# Side-chain swaps in a nanobody against a pithovirus DUF4326 protein

The target is a DUF4326 domain-containing protein from pithoviruses.

Target sequence: MEPDRTPQLTFRIIPKPIILGKCQPPTLINLKGQKNILGPELEKGPSNLIYIGRQMYMGGWKLPKSKWYNPYSVKKYGLASAISCYRLHITNNTNLLDSLSELNGKILACWCHPKLCHGDILIELFNLYVVQYLDDTDQ

Starting nanobody, numbered sequentially along the chain: QVQLVESGGGLVQSGDSLRLSCTASGRISRLLILGWYRQAPGKRRELVADIYRSGLLLYADSVKGRFTISRDNTKDTVYLQMNSLKPEDTAVYYCNAYNLRLRQEYWGKGTQVTVSS

Structure prediction before any mutation:
């Protein structure tokens, strides 16, 4: 059964994003087969890499569930619905939406790229929310 | 404020085609995400298709290969070309848009599509 998409009648104005320095959209990388190369950086915490997936403790990985994980599985919902519901999940959660600026200049680490996944939606939302919001206010 | 106006619905026979249009009026933002949803009686509203600014397209599995979403940026209009219509496509079709700057979701009033055998 697909998630409920009945109309929502309330809206809130959310604070505009703040980017210090150069605005650079995030990119994606797939973690499969790359534990030796990428695992230490991800597991010790952050530099350019942000894990965006579910909890992963198999295969030697030590990755807690990311706040960016997609709670809508493709197996249960199908790809289009899982992605559409993920978009709503982000946009209806003001903390996540406001955190999109944290993705500036980052490489998002997932398990599915180059297959379409929620990471692609994070990039879309970054461009629509962070990049274009700043462009519109500079006009 | 953005208003969405759908058109193109109607009664058709199985195998026919219809083209739905959705025009956004009022202030229009390049940040709008546009899509089509449908709701059959007694069922939840479900995704039919989304189109993103980048050109990313999403289709529900039930319509993939038969429906095509497209956008005319000069007219602020999104289209849904529906081919090979089936009785299970019978629903009210809603245009949906999301303005990320205002964090507002907009829905049209819907247009009825009825596909008889």
């Amino acid at each position: 059964m697909e998630p409920d998409r009945t109309p929502q009648l309330t809206f809130r104005i959310i604070p505009k994003p703040i980017i210090l320095g150069k605005c650079q959209p995030p990119t994606l990388i797939n973690l499969k087969g790359q534990k030796n190369i990428l695992g230490p950086e991800l597991e010790k915490g952050p530099s350019n890499l942000i894990y965006i997936g579910r909890q992963m403790y198999m295969g030697g990985w030590k990755l807690p569930k990311s706040k960016w994980y997609n709670p809508y599985s493709v197996k249960k919902y199908g790809l289009a619905s899982a992605i559409s519901c993920y978009r709503l999940h982000i946009t209806n959660n003001t903390n996540l939406l406001d955190s999109l600026s944290e993705l500036n200049g980052k490489i998002l680490a997932c398990w599915c790229h180059p297959k379409l996944c929620h990471g692609d939606i994070l990039i879309e939302l970054f461009n629509l929310y962070v990049v274009q919001y700043l462009d519109d206010t500079d006009q | 404020q953005v208003q969405l106006v759908e058109s193109g619905g109607g009664l058709v026979q199985s195998g026919d085609s219809l083209r739905l249009s959705c025009t956004a009026s009022g202030r229009i933002s390049r940040l709008l995400i546009l899509g089509w949803y449908r709701q059959a009686p007694g069922k939840r509203r479900e995704l039919v298709a989304d189109i993103y600014r980048s050109g990313l397209l999403l289709y529900a599995d039930s319509v993939k290969g038969r429906f095509t979403i497209s956008r005319d940026n000069t007219k602020d209009t999104v289209y849904l070309q529906m081919n090979s219509l089936k009785p299970e496509d019978t629903a009210v079709y809603y245009c949906n848009a999301y303005n990320l700057r205002l964090r507002q979701e907009y829905w049209g009033k819907g247009t009825q599509v009825t596909v008889s055998s």

All structures and binding outcomes here come from computation rather than measurement.

## Trial 1: Leu31Pro, Ser54Asp, Leu100Ile

In the binder, CDR1 Leu31 rests against target Gln132, CDR2 Ser54 hydrogen-bonds to target Glu124, and CDR3 Leu100 lies among target Thr91, Leu125, Leu128 and Tyr129. Compared with the starting sequence, these swaps are predicted to reduce affinity sharply.

No reliable complex emerges. Aspartate may repel Glu124 and proline may distort CDR1, but the effects cannot be separated. The starting design remains the parent sequence, on which the next swaps are made.

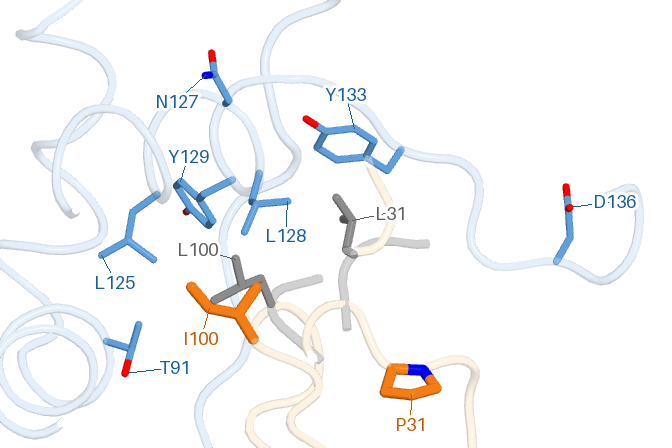
Leu100Ile and Leu31Pro near target Leu125, Leu128 and Tyr129, with old side chains gray, new ones orange and target residues blue. Throughout, dashed lines are the polar contacts of just the one model drawn; a bond that most other predictions lack is treated as absent in the text.

## Trial 2: Leu56His, Leu100Trp, Arg101Trp

Binder Leu56, in CDR2, touches target Leu116 and Glu124. Leu100 occupies its largely hydrophobic patch, while neighboring Arg101 meets target Tyr133 and forms a salt bridge with Asp136. Per the model, binding moves steeply downward from the parent sequence.

The variant has no dependable pose and is dropped. Losing both an ion pair and an aliphatic contact may contribute.

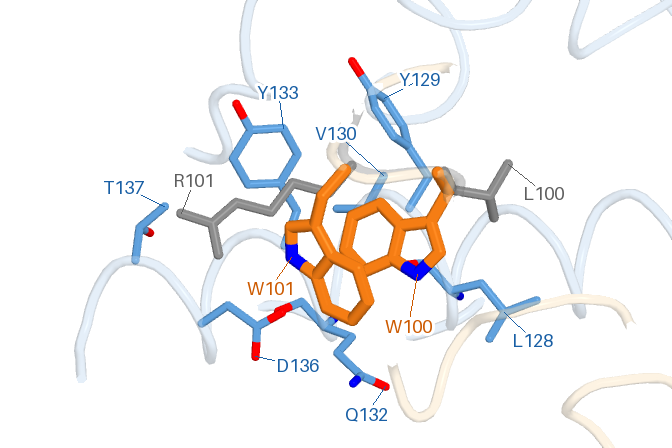
Leu100Trp and Arg101Trp, overlaid on the earlier pose, near target Tyr129, Tyr133 and Asp136.

## Trial 3: Leu34Thr, Arg53His, Tyr98Phe, Glu105Asp

Binder Leu34 makes no lasting contact, while Arg53 touches target Leu128 and hydrogen-bonds to Gln132. In CDR3, Tyr98 hydrogen-bonds to the backbone of target Thr91, and Glu105 pairs with target Arg5. The variant is predicted to engage the target more strongly than the parent sequence does.

Thr34 stays uninvolved, His53 meets target Leu128 and Val131, and Phe98 lies against Thr91 and Leu128. Asp105 hydrogen-bonds to target Thr91 and forms a salt bridge with Arg87, which loses its polar links to binder Asp50 and Tyr52. Added nonpolar contact may outweigh the lost bonds. All four swaps are carried forward.

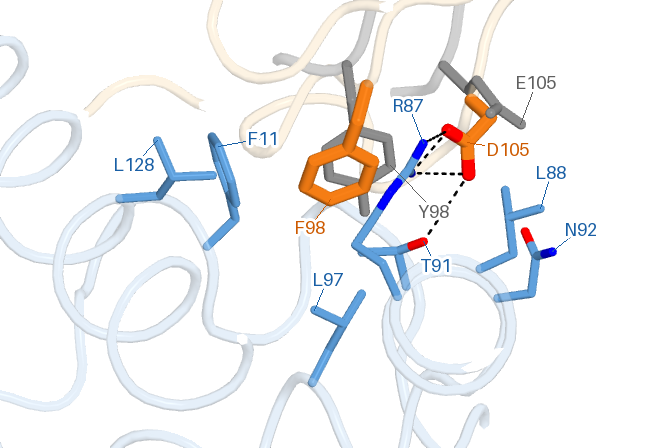
Tyr98Phe and Glu105Asp near target Arg87, Thr91 and Leu128.

## Trial 4: Leu58Met, Arg103Lys, Asp105Ser

Binder Leu58, in CDR2, touches target Ile83. Arg103, in CDR3, meets target Leu97 and pairs with Asp98, while Asp105 holds target Arg87 and Thr91. In this mutant, predicted binding is greatly diminished relative to the parent sequence.

Met58 reaches more target residues and Lys103 keeps the salt bridge, but Ser105 only grazes target Asn92. The binder shifts, and its Ile33 leaves target Arg87 and Leu128. That displacement may cost more than the new contacts return. The parent sequence stands.

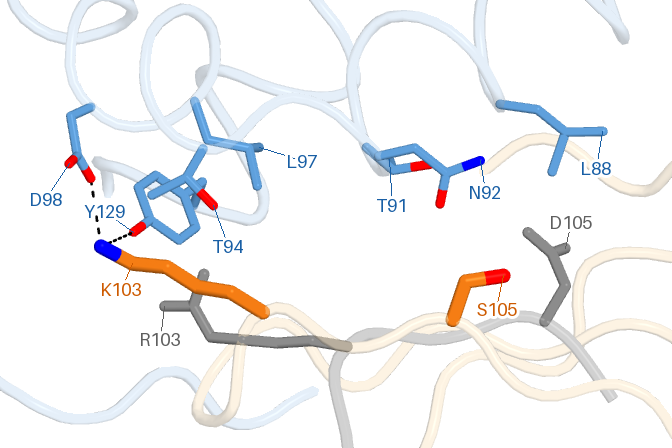
Arg103Lys and Asp105Ser near target Asn92, Asp98 and Tyr129.

## Trial 5: Ile33Lys, Asp50Arg, Leu58Val, Leu100Gly

Binder Ile33, in CDR1, touches target Arg87 and Leu128, and Asp50, in CDR2, hydrogen-bonds to target Ser84. Leu58 meets target Ile83, and Leu100 meets Leu128, Tyr129 and Gln132. Compared with the parent sequence, the swaps are predicted to reduce affinity.

The binder docks differently: Lys33 and Arg50 both pair with target Asp98, Val58 meets Thr94, and the Gly100 backbone hydrogen-bonds to Tyr133. Positive charges near target Arg87 and the loss of hydrophobic bulk probably disfavor the original arrangement. None of the swaps is kept.

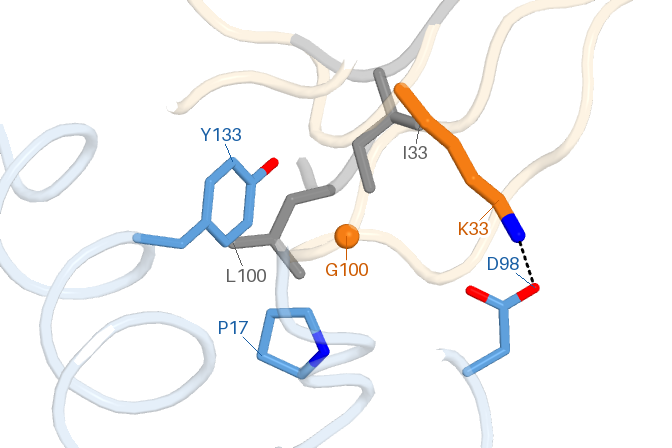
Leu100Gly and Ile33Lys near target Asp98 and Tyr133, with the old binder overlaid on the new pose.

## Trial 6: Ile33Val, Gln104Lys

Binder Ile33 lies against target Arg87 and Leu128, while Gln104, in CDR3, has no stable partner. Per the model, binding moves upward relative to the parent sequence.

Val33 retains only target Arg87, and Lys104 brushes Phe11. Binder Leu32 gains target Arg87 and Leu125, and Leu58 gains Ala80, although Arg103 loses its salt bridge. The smaller valine may let its neighbor settle closer, but neither swap is tested alone. Both enter the parent sequence.

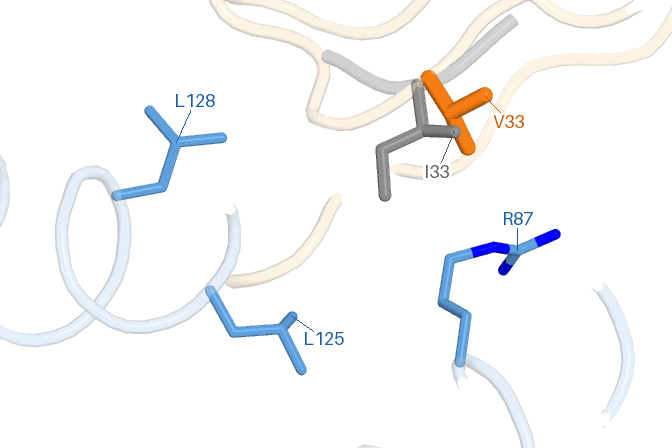
Ile33Val near target Arg87, Leu125 and Leu128.

## Trial 7: His53Arg, Ser54His, Leu56Arg

In CDR2, His53 touches target Leu128, Ser54 hydrogen-bonds to Glu124 through both backbone and side chain, and Leu56 meets Leu116 and Glu124. The variant is expected to engage the target far less strongly than the parent sequence does.

No trustworthy pose results, and the swaps are discarded. Although arginine could complement target Glu124, three larger side chains may disrupt the close fit around it.

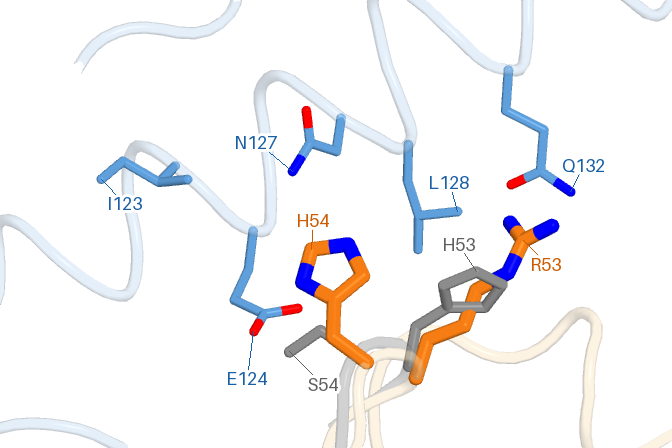
His53Arg and Ser54His, overlaid on the earlier pose, near target Glu124 and Leu128.

## Trial 8: Leu32Trp, Leu57Arg, Leu58Thr, Leu100Ile

Binder Leu32 nestles among target Arg87, Glu124, Leu125 and Leu128. Leu57 skims target Leu116, Leu58 covers Ala80 and Ile83, and Leu100 spans Ile14, Thr91, Leu125, Leu128 and Tyr129. The mutant's computed binding is severely diminished against the parent sequence.

The model cannot place this binder with confidence. Tryptophan may overfill the space at position 32, and threonine offers less nonpolar surface at 58. The parent sequence is retained.

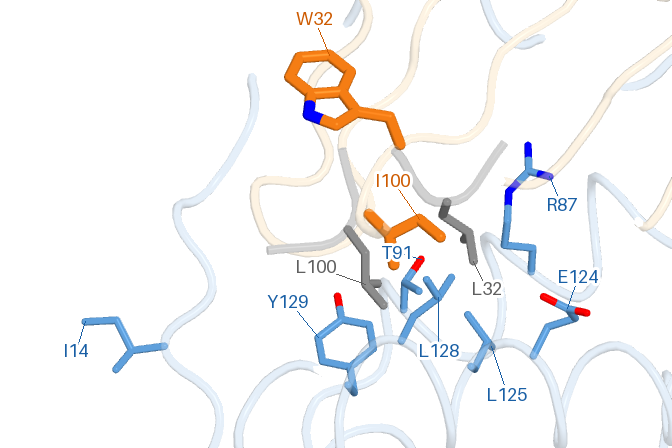
Leu100Ile and Leu32Trp near target Arg87, Leu125, Leu128 and Tyr129.

## Trial 9: Ser54Thr, Leu56Val, Arg101Lys, Asp105Glu

Binder Ser54 bonds to target Glu124, and Leu56 spans Leu116 and Glu124. Arg101 pairs with target Asp136 and shares a backbone hydrogen bond with Ile14, while Asp105 now only grazes Arg5 and Leu88. These conservative swaps are predicted to lower affinity compared with the parent sequence.

Thr54 keeps the hydrogen bonds and Lys101 the salt bridge. However, the bond to target Ile14 disappears, Val56 falls short of Leu116, and Glu105 finds no steady partner. These small losses may add up, and the variant is set aside.

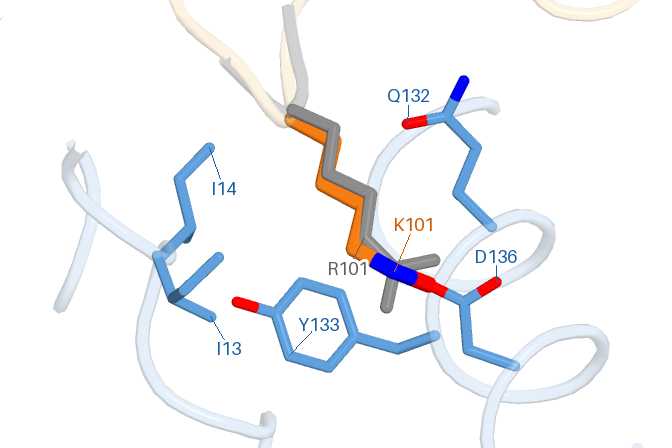
Arg101Lys near target Ile14, Tyr133 and Asp136.

## Trial 10: Tyr52Asn, His53Ile, Leu58Tyr

The ring of binder Tyr52, in CDR2, lies against target Arg87, Ile121 and Glu124. His53 touches target Leu128, and Leu58 touches Ala80 and Ile83. Per the model, binding moves far downward from the parent sequence.

No convincing complex forms. Asparagine probably cannot replace the broad face of tyrosine, though the other swaps may share responsibility. The parent sequence is unchanged.

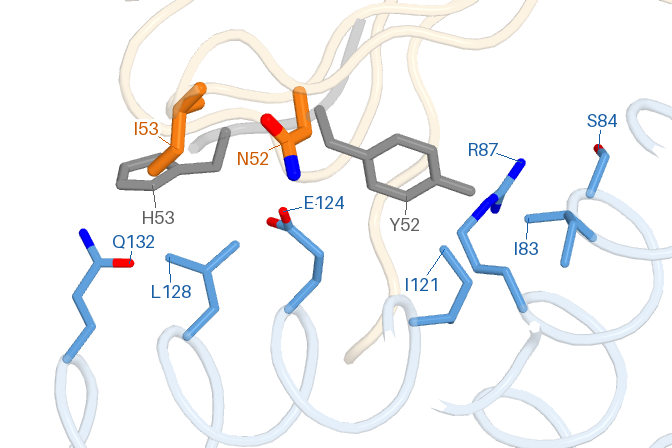
Tyr52Asn and His53Ile, overlaid on the earlier pose, near target Arg87, Ile121, Glu124 and Leu128.

## Trial 11: Leu56Asp, Arg103Gln

Binder Leu56 contacts target Leu116 and Glu124, and Arg103 leans on target Ile14. The variant is modelled as engaging the target much less strongly than the parent sequence does.

Its pose is uncertain, and it is not kept. Aspartate is the likelier liability, since it puts a negative charge beside target Glu124 and removes hydrophobic cover from Leu116.

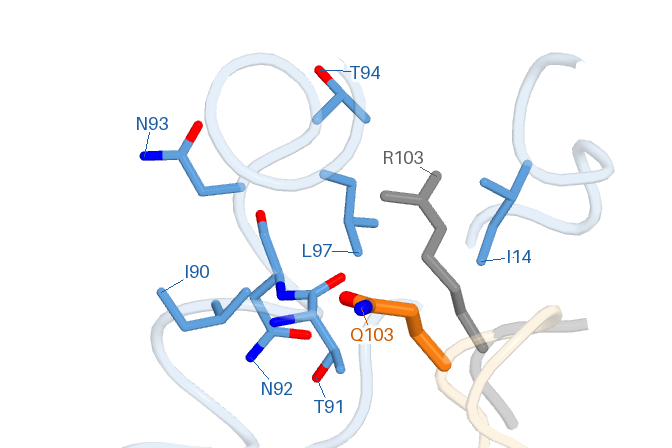
Arg103Gln, overlaid on the earlier pose, near target Ile14, Thr91 and Leu97.

## Trial 12: Leu32Phe, His53Arg, Arg101Asn

Binder Leu32 sits among target Arg87, Glu124, Leu125 and Leu128, the last of which His53 also touches. Arg101 links to target Ile14 and Asp136. In this mutant, predicted binding is strongly diminished relative to the parent sequence.

Phe32 and Arg53 keep the same partners, while Asn101 hydrogen-bonds to target Lys16 and Gln132 instead. The missing salt bridge to Asp136 is a plausible cause, although an unchanged set of neighbors does not guarantee an equally good fit at 32 or 53. The swaps are dropped.

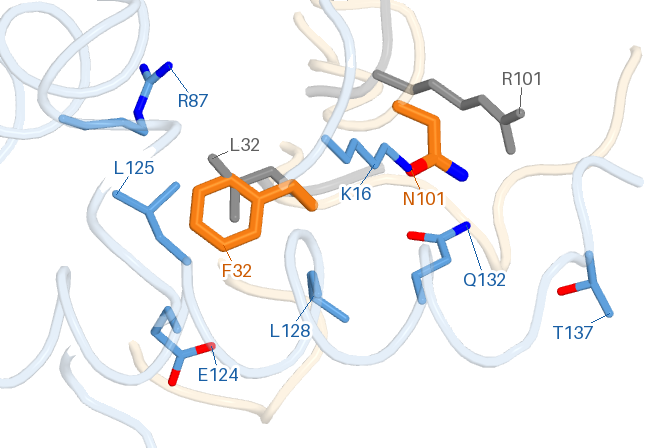
Leu32Phe and Arg101Asn near target Lys16, Arg87, Leu128 and Gln132.

## Trial 13: Val33Phe, Leu58Phe

Binder Val33 touches target Arg87, and Leu58 covers target Ala80 and Ile83. The two aromatic swaps, compared with the parent sequence, are predicted to reduce affinity.

Phe33 still meets target Arg87, and Phe58 adds Leu79, Leu116 and Ile121. Binder Asp50 regains its salt bridge to Arg87, but Leu32 loses that residue and Leu56 loses target Leu116. The rings may displace neighbors that already fit well. Neither is carried forward.

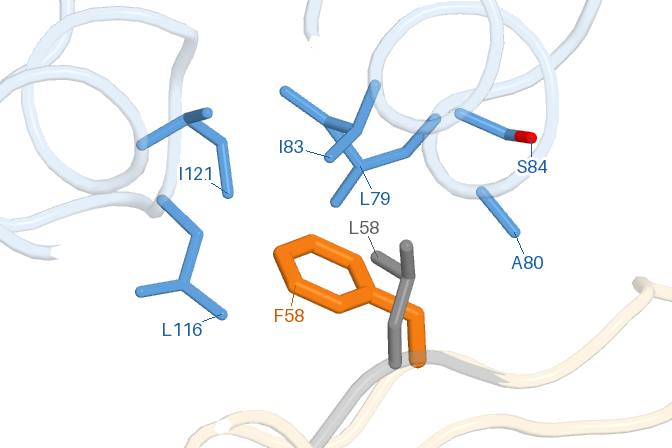
Leu58Phe near target Leu79, Ala80, Ile83, Leu116 and Ile121.

## Trial 14: Tyr52Lys, His53Ile, Leu56Tyr

Binder Tyr52 and Leu56 together cover target Arg87, Leu116, Ile121 and Glu124, while His53 meets Leu128. Per the model, binding drops well below that of the parent sequence.

No reliable pose is found. Lysine removes an aromatic surface and brings positive charge toward target Arg87, and tyrosine may crowd position 56. The parent sequence stays.

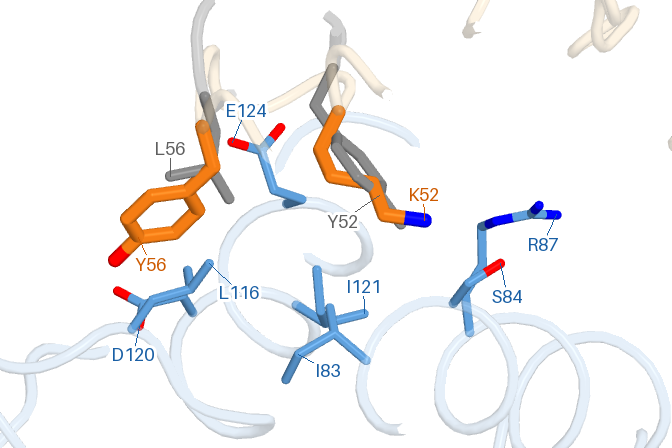
Tyr52Lys and Leu56Tyr, overlaid on the earlier pose, near target Arg87, Leu116 and Glu124.

## Trial 15: Leu100Trp, Leu102Asn, Arg103His

In CDR3, Leu100 contacts target Ile14, Thr91, Leu125, Leu128 and Tyr129. Leu102 brushes target Thr10, and Arg103 rests on Ile14. The variant is predicted to engage the target more strongly than the parent sequence does.

Trp100 spreads over target Leu128, Tyr129, Gln132 and Tyr133. His103 hydrogen-bonds to target Arg12 and the Thr91 backbone, and Asn102 grazes Arg12. The broad indole and new polar bonds may both help. Trp100 also appeared in trial 2, so its value may depend on its company, which here includes intact Leu56 and Arg101. All three swaps join the parent sequence.

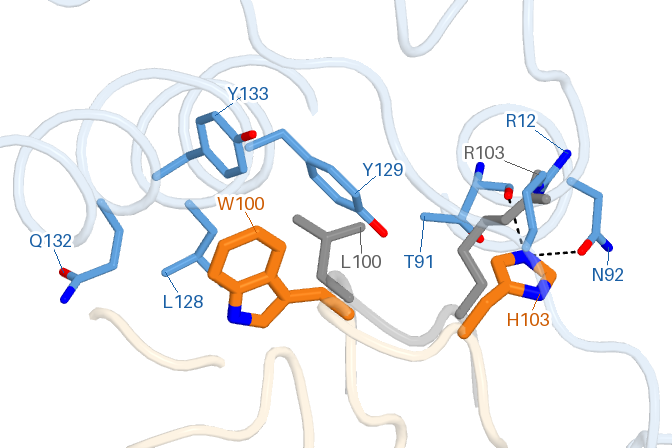
Arg103His and Leu100Trp near target Arg12, Thr91, Tyr129 and Tyr133.

## Trial 16: Leu58Phe, Asp105Glu

Binder Leu58 now touches target Ile83, Ser84 and Leu116, and Asp105 rests against target Pro7. The mutant's expected binding is greatly diminished relative to the parent sequence.

The complex cannot be modelled with confidence, and the swaps are rejected. Both enlarge a side chain and may cause crowding, though no new contacts are available to confirm this.

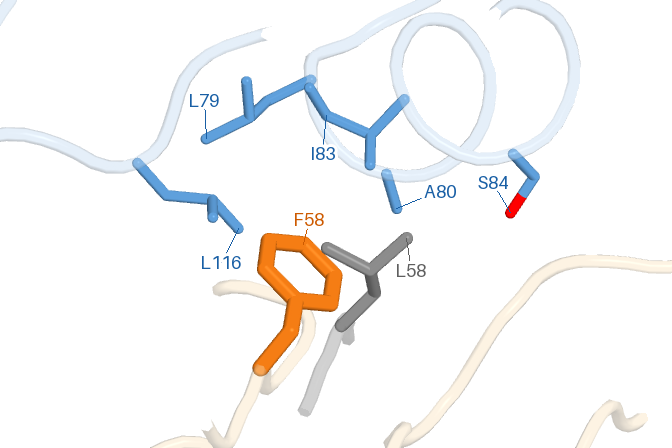
Leu58Phe near target Ala80, Ile83, Ser84 and Leu116.

## What the predictions favor

The best design comes from trial 15 and also carries the swaps of trials 3 and 6. It has a confidently modelled interface and is predicted to bind far better than the starting nanobody.

Final sequence: QVQLVESGGGLVQSGDSLRLSCTASGRISRLLVTGWYRQAPGKRRELVADIYHSGLLLYADSVKGRFTISRDNTKDTVYLQMNSLKPEDTAVYYCNAFNWRNHKDYWGKGTQVTVSS

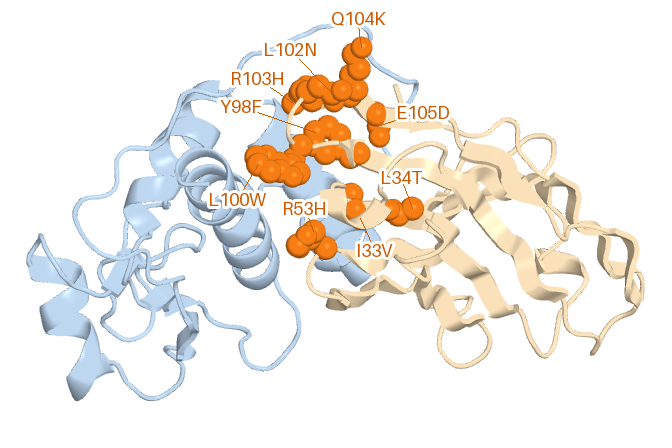
The final complex, with the target pale blue, the binder pale orange and side chains that differ from the start as orange spheres.

The predictions favor closely fitted nonpolar cover over the target's helices. Binder Leu32 covers target Arg87, Leu125 and Leu128, with His53 also on Leu128. Aromatic binder residues supply broad surfaces: Tyr52 against target Arg87, Ile121 and Glu124, Phe98 against Arg87 and Thr91, and Trp100 against Leu128, Tyr129, Gln132 and Tyr133. Leucine suits binder positions 56 and 58, near target Leu116 and Ile83, and every variant replacing either ranks lower.

The favored polar contacts are a small hydroxyl at binder position 54 for target Glu124, arginine at 101 for Asp136, and histidine at 103 for Arg12 and the Thr91 backbone. The unaltered framework residues Tyr37, Leu47 and Trp107 add contacts with target Ser84, Ala80 and Pro7, respectively.

The predictions argue against acidic side chains beside target Glu124, added positive charge near Arg87, loss of the binder's Tyr52 ring or charge at 101, and extra bulk at binder positions 32, 33 and 58. Because every trial combines swaps, these preferences remain inferences about individual positions.